# A nanobody against a rubrerythrin diiron-binding domain

A tryptophan near the end of the chain is the most distinctive residue of this largely helical site, where it keeps company with tyrosines, glutamates and lysines. The target is a rubrerythrin diiron-binding domain-containing protein from Candidatus Wirthbacteria, possibly just one domain of it. All structures and binding outcomes here come from computation, and none is measured.

Target: MTDALHTAIENAIDAEIRIRDFYLSAVGKVESDLSRDVLKFLAAQEMRHIADIQDFHKSIDGALIQFNLDERIAVVTRDKAREFFGQHRKDFEATVDASPHDVEIYRLALAMEKNGYTFYHTQAQAAVDERARRLFSFLEAEEIEHYELIENISAFFLDPVGWNTKEEKWFFEG

Starting nanobody: DVQLVESGGGLVQPGGSLRLSCAASESDFFLLRSAWYRQGPGEQRELVAVIIFERRLRYADSVKGRFTISRDNAKNMVYLLMSNLRPEDTAVYYCNRNRGGPWGQGTQVTVSS

A model of the two together, with the target as the first chain:
Amino acid sequence: MTDALHTAIENAIDAEIRIRDFYLSAVGKVESDLSRDVLKFLAAQEMRHIADIQDFHKSIDGALIQFNLDERIAVVTRDKAREFFGQHRKDFEATVDASPHDVEIYRLALAMEKNGYTFYHTQAQAAVDERARRLFSFLEAEEIEHYELIENISAFFLDPVGWNTKEEKWFFEG
Amino acid sequence: DVQLVESGGGLVQPGGSLRLSCAASESDFFLLRSAWYRQGPGEQRELVAVIIFERRLRYADSVKGRFTISRDNAKNMVYLLMSNLRPEDTAVYYCNRNRGGPWGQGTQVTVSS
Repeated sequence: MTDALHTAIENAIDAEIRIRDFYLSAVGKVESDLSRDVLKFLAAQEMRHIADIQDFHKSIDGALIQFNLDERIAVVTRDKAREFFGQHRKDFEATVDASPHDVEIYRLALAMEKNGYTFYHTQAQAAVDERARRLFSFLEAEEIEHYELIENISAFFLDPVGWNTKEEKWFFEG
Repeated sequence: DVQLVESGGGLVQPGGSLRLSCAASESDFFLLRSAWYRQGPGEQRELVAVIIFERRLRYADSVKGRFTISRDNAKNMVYLLMSNLRPEDTAVYYCNRNRGGPWGQGTQVTVSS
């Protein structure tokens, strides 16, 4: 493994940890109970990515021979988000009041996800190792999904009634 | 604050076509997400089409196959090509990256015989 790849993996883990910690700390800052559940869901997606990157790192160093990249990149945020919103459907449908304070928290989250996208895009373009390129391309796509999810959630907290009647179905139900 | 200017609307007969244009005063406003919304009389604003990171295109079911969103990064412009227009497409059309604002004045599209 090259020094450049080793550094990229360490930076990726650090970045995922920072945004996971942001989501977990934000749980205490939001006003809506539903926002707390959303933030915990987002943190869980980052935890899964941290584990995938750490296990990939161990696999290329020979410390984890049972790592299967194809199986890891098949687990996508979009499917997990559909499960999450299915489980919380009644809470979303029952919400009628906007929560503009929580929208500012999600705006900060969008900035972090944008930086993650830029990082993984750059790493995927620069990767020489094929498995690393596949991992970084997957994580790049996941950052896009996270960004779209957070945009959708921000729309919900700005206008829950409108979201439930016009927009909600696009991301989570198709 | 960013200024959003929509244009290209007008009166058109059913089956006709229009191309809407949108300019933003900030060059990076549409970098990650570009969207068109529309609002009919007495209705809430609805998402019509979106481009996410130049990689994912999505359309409302009511416009799939008839509308095409596109972006020109060099000109910092977002477009909506509308074809086979129907009376139910009558609305004020707005561009944005999300629902959080700001909003331009929009461009009126009227489809009637």

Residues are numbered sequentially along each chain, without an antibody numbering scheme. Each step mutates the parent sequence, meaning the best nanobody so far. The starting design has no reliably predicted position on the target.

## The CDR1 and CDR2 loops

Problem: What does I52->E in CDR2 do?

Solution: Predicted binding is weaker. Neither version docks convincingly, so contacts cannot explain the loss of ground. The parent sequence stays.

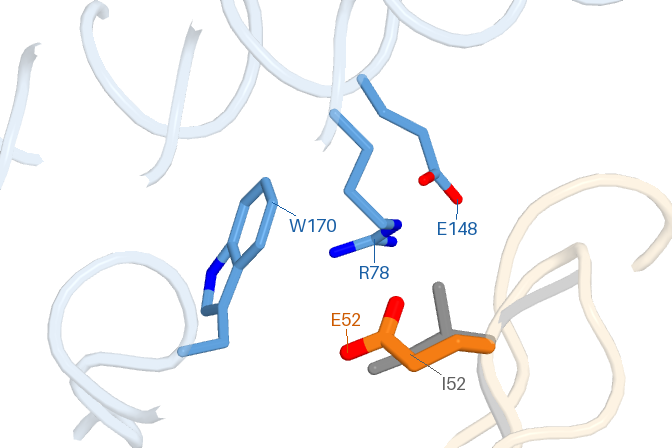
I52->E near target R78, E148 and W170, with the old binder laid onto the new pose, the old side chain gray, the new orange and target residues blue. Each close-up shows one of several predicted models, with close polar atoms joined by dashes; the discussion ignores those that don't recur across predictions.

Problem: How does L32->Q in CDR1 fare with I52->V, F53->L and R58->I in CDR2?

Solution: The variant comes out behind in the prediction and is dropped. It trims side chains and makes a leucine polar, but the placement remains uncertain and no single mutation can be blamed.

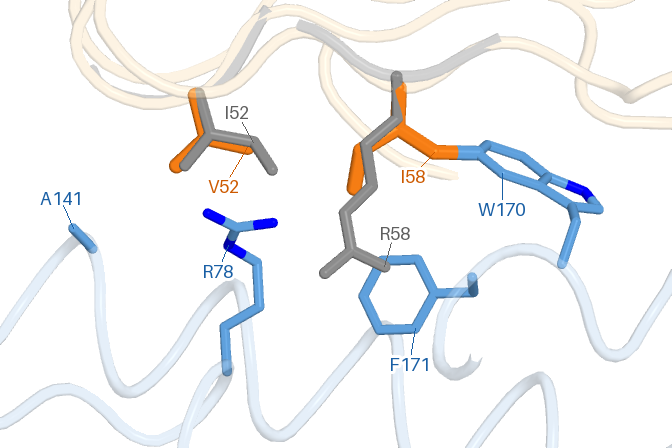
R58->I and I52->V near target R78, A141, W170 and F171, with the old binder laid onto the new pose.

## CDR3 and CDR1 beside the helices

Problem: What follows from G100->F in CDR3?

Solution: The nanobody is far more likely to bind, by the model, and becomes the parent sequence. It now docks in a defined way, with F100 against target V103, R107, L110 and S154. Glycine has no side chain to offer, whereas the ring probably anchors the loop by covering this partly hydrophobic patch.

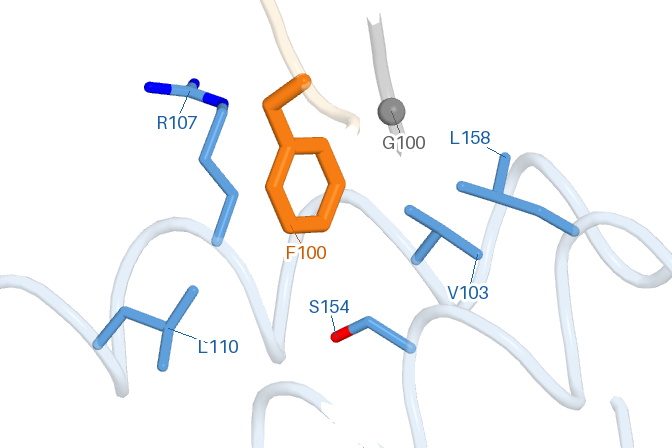
G100->F with target V103, R107, L110, S154 and L158.

Problem: What is the effect of L32->R in CDR1?

Solution: Predicted binding is much weaker, and the mutation is discarded. L32 lies against target K114, Y117 and Y147, while the arginine variant has no dependable placement. A positive charge probably suits this spot between aromatic rings and a lysine poorly.

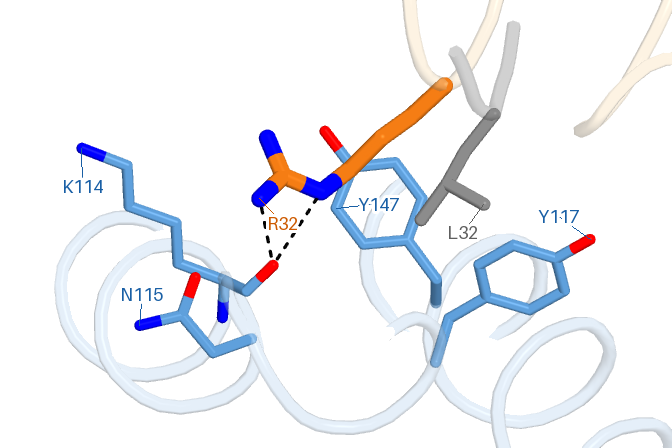
L32->R with target K114, N115, Y117 and Y147.

Problem: How does N98->W in CDR3 compare?

Solution: It falls far behind in the prediction and is not kept. N98 rests against target E151, and with tryptophan the docking becomes uncertain. The large indole may simply not fit.

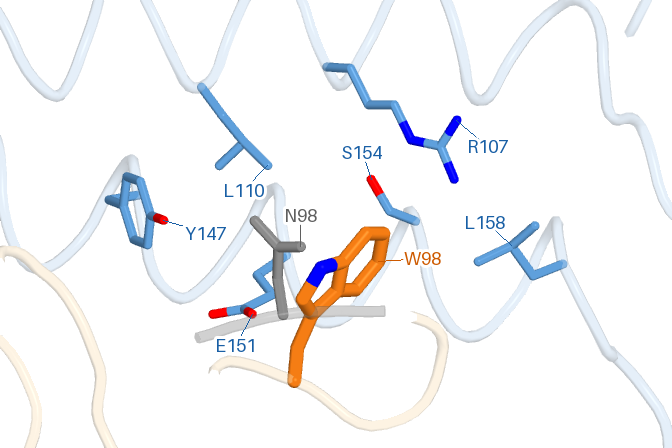
N98->W with target L110, Y147, E151 and S154.

## Around target E151

Problem: What happens with R33->K in CDR1, I52->K in CDR2, and R97->D and R99->N in CDR3?

Solution: The model finds binding far less likely, so the parent sequence stays. In the parent, binder R33 forms a salt bridge with target E151, R99 forms one with E168, and I52 touches E148. Binder R97 sits near the like charge of target K114, which aspartate might relieve. The variant has no reliable placement, however, and the separate effects are unknown.

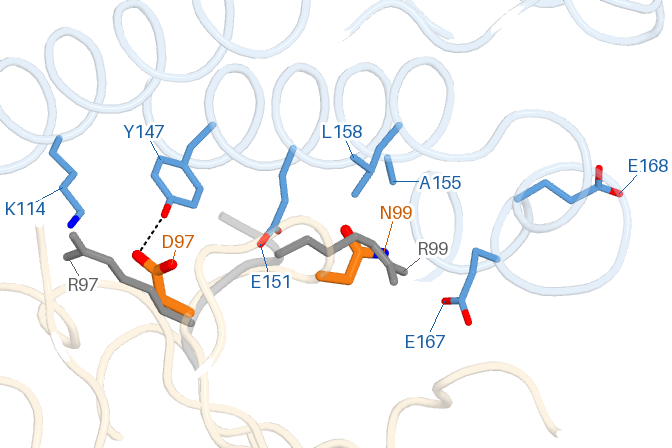
R99->N and R97->D with target K114, E151 and E168.

Problem: What about R33->Y in CDR1 with R99->K in CDR3?

Solution: This pair is predicted to bind much more weakly and is rejected. The defined docking disappears, including R33 against target Y147 and E151 and R99 against A155, L158 and E168. Tyrosine lacks the charge, and lysine lacks arginine's broad hydrogen-bonding head; either could matter.

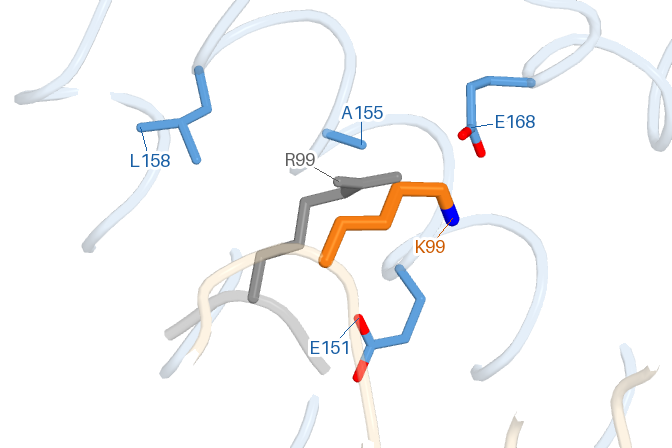
R99->K with target E151, A155, L158 and E168.

Problem: Where do L31->R and R33->I, both in CDR1, leave the design?

Solution: Predicted binding is about the same, and the parent sequence is retained. Binder position 31 leaves target Y117, and I33 keeps contact with Y147 but not E151. The nanobody shifts: its D28 loses a salt bridge to target K114, its F53 reaches K114 and Y147, and its R55 pairs with E140. These gains may offset the losses, so R33 appears replaceable in this setting.

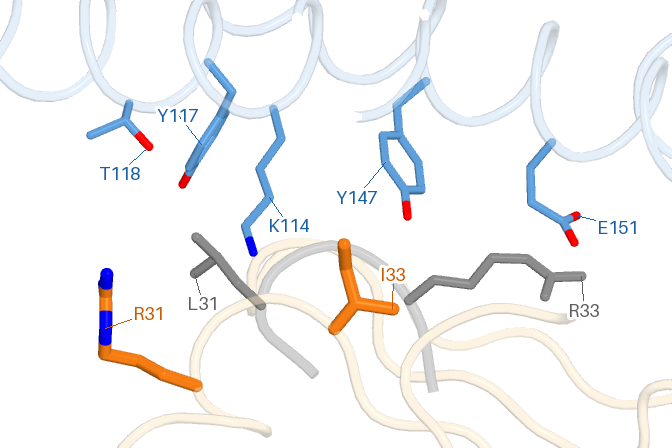
R33->I and L31->R with target K114, Y117, Y147 and E151.

## CDR2 and the neighbouring loops

Problem: What does F53->H in CDR2 change?

Solution: The design is predicted to bind more tightly, and H53 is carried forward. Like phenylalanine, histidine lies against target Y117 and I144, but it also hydrogen bonds to Y117. Keeping a flat ring while adding a polar partner plausibly explains the gain.

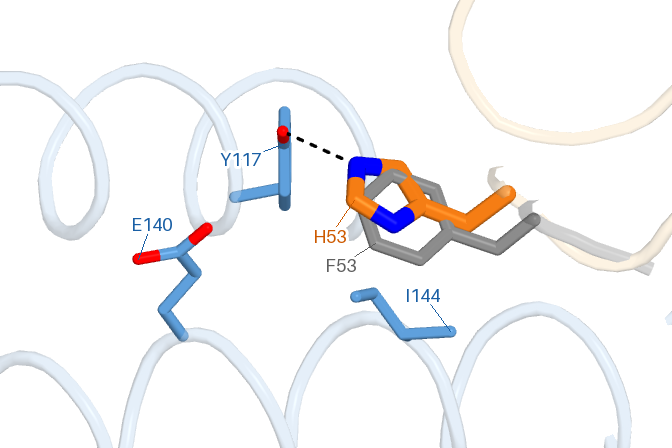
F53->H with target Y117, E140 and I144.

Problem: How does I52->Y in CDR2 fare alongside R99->K in CDR3?

Solution: Predicted binding is far weaker, and both are dropped. In the parent, I52 touches target E148 and W170, while R99 pairs with E168 and makes a backbone hydrogen bond to E151. The variant cannot be placed with confidence. Crowding by tyrosine and the loss of arginine are both possible causes.

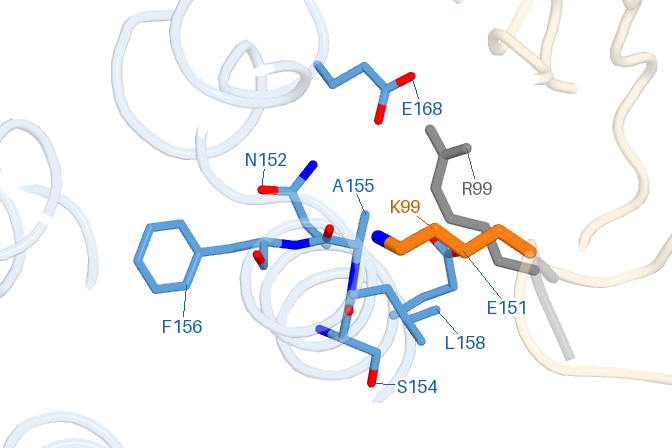
R99->K near target E151, A155, L158 and E168, with the variant laid onto the earlier design's pose.

Problem: What results from R33->P in CDR1, R55->P and R58->I in CDR2, and F100->L in CDR3?

Solution: The set comes out far behind in the prediction and is discarded. No dependable docking remains. The parent's R33 bridges target E148 and E151, its R58 lies on W170, and its F100 covers the L110 patch, while R55 only grazes the target. The prolines may also distort the loops.

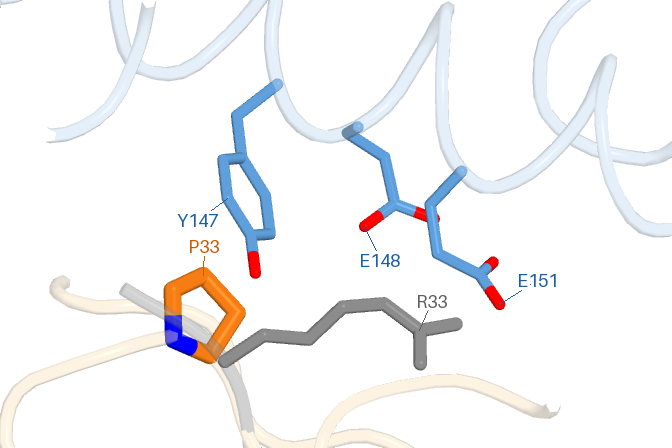
R33->P near target Y147, E148 and E151, with the variant laid onto the earlier design's pose.

Problem: What do R55->T and Y59->F in CDR2 do together?

Solution: Predicted binding is stronger, giving a new parent sequence. R55 only brushes target A141 and I144, and neither new residue makes a lasting contact. Elsewhere, binder L32 reaches target I144, N98 reaches Y147, and framework Y37 hydrogen bonds to E151. The benefit seems indirect and cannot be assigned to either mutation.

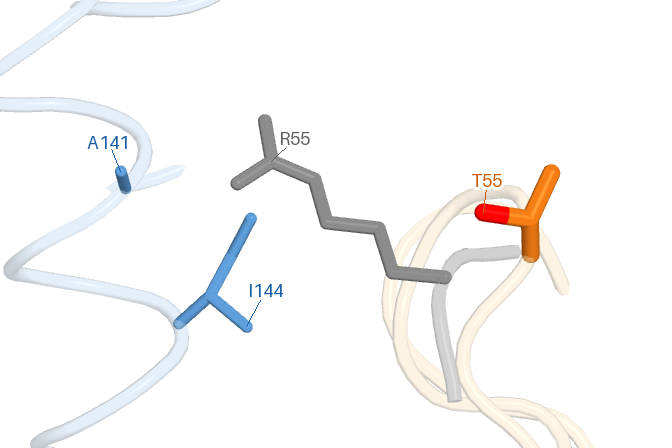
R55->T with target A141 and I144.

## CDR3 and its surroundings

Problem: What happens when R97->K and R99->K are combined in CDR3?

Solution: Binding is much less likely, by the model, and the arginines stay. Binder K97 still faces the like charge of target K114. K99 touches A155 and pairs with E168, but loses arginine's salt bridge and backbone hydrogen bond to E151. Binder Y37 also lets go of E151. Weakening that network may explain the result, although R99->K is not isolated.

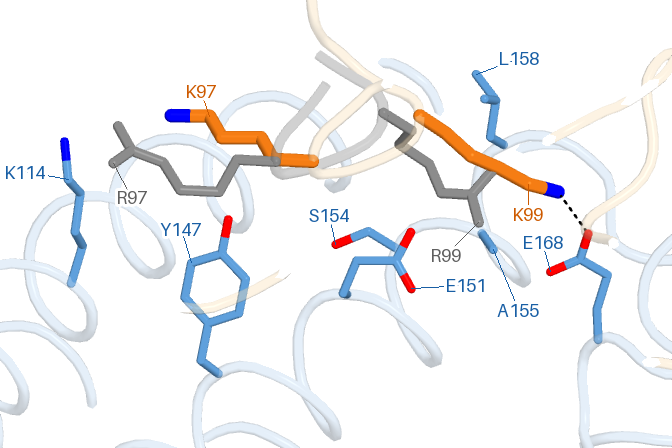
R99->K and R97->K with target K114, E151, A155 and E168.

Problem: How do R33->K in CDR1, I52->M in CDR2, and R99->K and F100->L in CDR3 compare?

Solution: They are predicted to bind far more weakly and are not kept. Each swap looks conservative, yet the docking becomes unreliable. Together they alter the arginines holding target E151, the contact with E148 and the ring on L110, so shape may matter as much as chemical class.

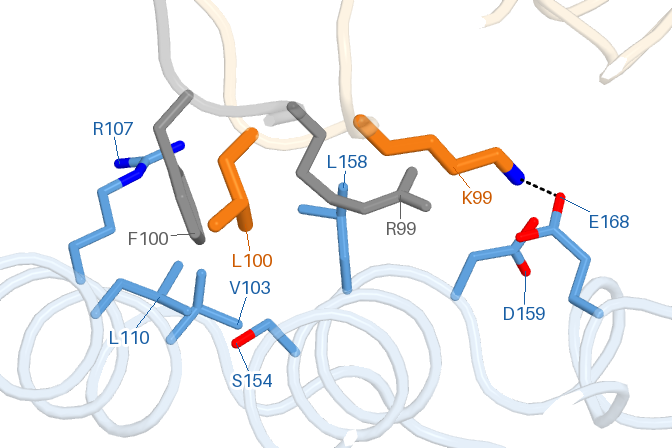
R99->K and F100->L with target V103, R107, L110 and E168.

Problem: What does R97->E in CDR3 do alone?

Solution: It comes out level in the prediction, so the parent sequence stands. Glutamate turns the like-charge encounter with target K114 into a salt bridge, and binder F29 gains a backbone hydrogen bond to that lysine. However, binder L32 loses target I144 and R33 stops resting against E148, perhaps cancelling the benefit.

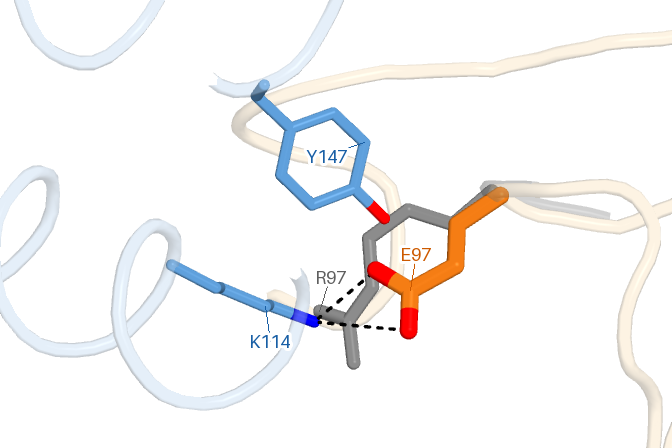
R97->E with target K114 and Y147.

Problem: What is the effect of F100->I in CDR3?

Solution: Predicted binding is essentially unchanged, and F100 stays. Isoleucine keeps target V103, R107 and S154 but misses L110. Binder D28 and L31 gain contacts with target K114, while L32 loses I144 and Y37 loses E151. Hydrophobic bulk apparently serves here without an aromatic ring.

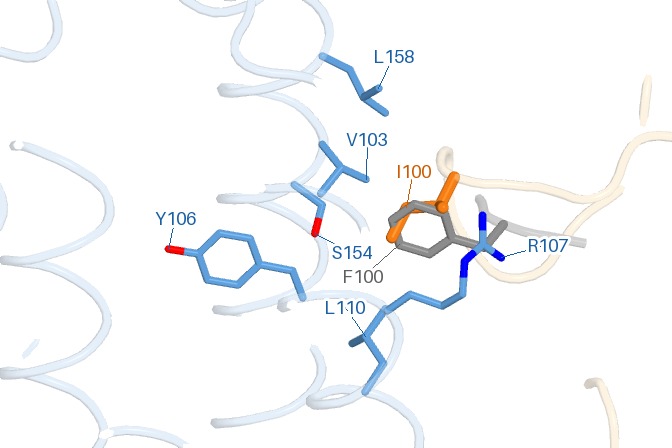
F100->I with target V103, R107, L110 and S154.

Problem: How do L31->K and L32->M in CDR1 fare with R97->E and G101->E in CDR3?

Solution: The variant comes out ahead in the prediction and is adopted. Binder K31 keeps target H121 but leaves Y117, and M32 preserves leucine's contacts with K114, Y117, I144 and Y147. E97 pairs with target K114, E101 makes no lasting contact, and framework Q44 now touches target D159. Since R97->E alone is neutral, the gain probably involves the other mutations, in shares the contacts do not reveal.

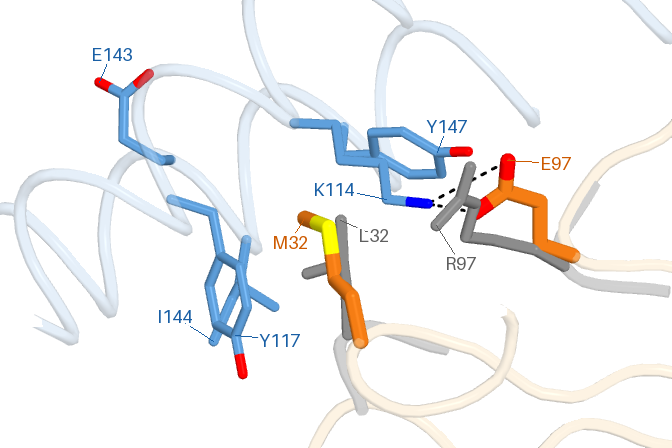
L32->M and R97->E with target K114, Y117, I144 and Y147.

## What this target wants

That variant is the overall best, with a confidently modelled interface and far stronger predicted binding than the start. It carries L31->K, L32->M, F53->H, R55->T, Y59->F, R97->E, G100->F and G101->E.

Final nanobody: DVQLVESGGGLVQPGGSLRLSCAASESDFFKMRSAWYRQGPGEQRELVAVIIHETRLRFADSVKGRFTISRDNAKNMVYLLMSNLRPEDTAVYYCNENRFEPWGQGTQVTVSS

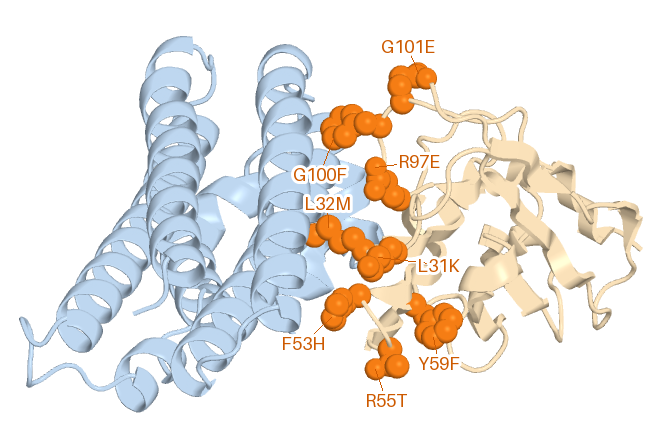
The whole final complex, with the target pale blue, the binder pale orange and side chains that differ from the start as orange spheres.

The predictions favor a bulky hydrophobic residue, phenylalanine or isoleucine, at binder position 100, over the target patch around V103 and R107. They favor leucine or methionine at 32, against target Y117 and Y147, and a ring that can hydrogen bond at 53, beside Y117.

Target E151 is the polar hub, held by binder R33, Y37 and R99, with R33 also reaching E148 and R99 reaching E168. Every variant replacing R99 fares far worse in the predictions, though always alongside other mutations. Glutamate at binder 97 complements target K114 but brings no predicted gain alone.

The predictions argue against arginine at 32, tryptophan at 98, and treating lysine as a safe substitute for R99. They also lean toward keeping I52 beside target E148, although the evidence there comes mostly from combined mutations.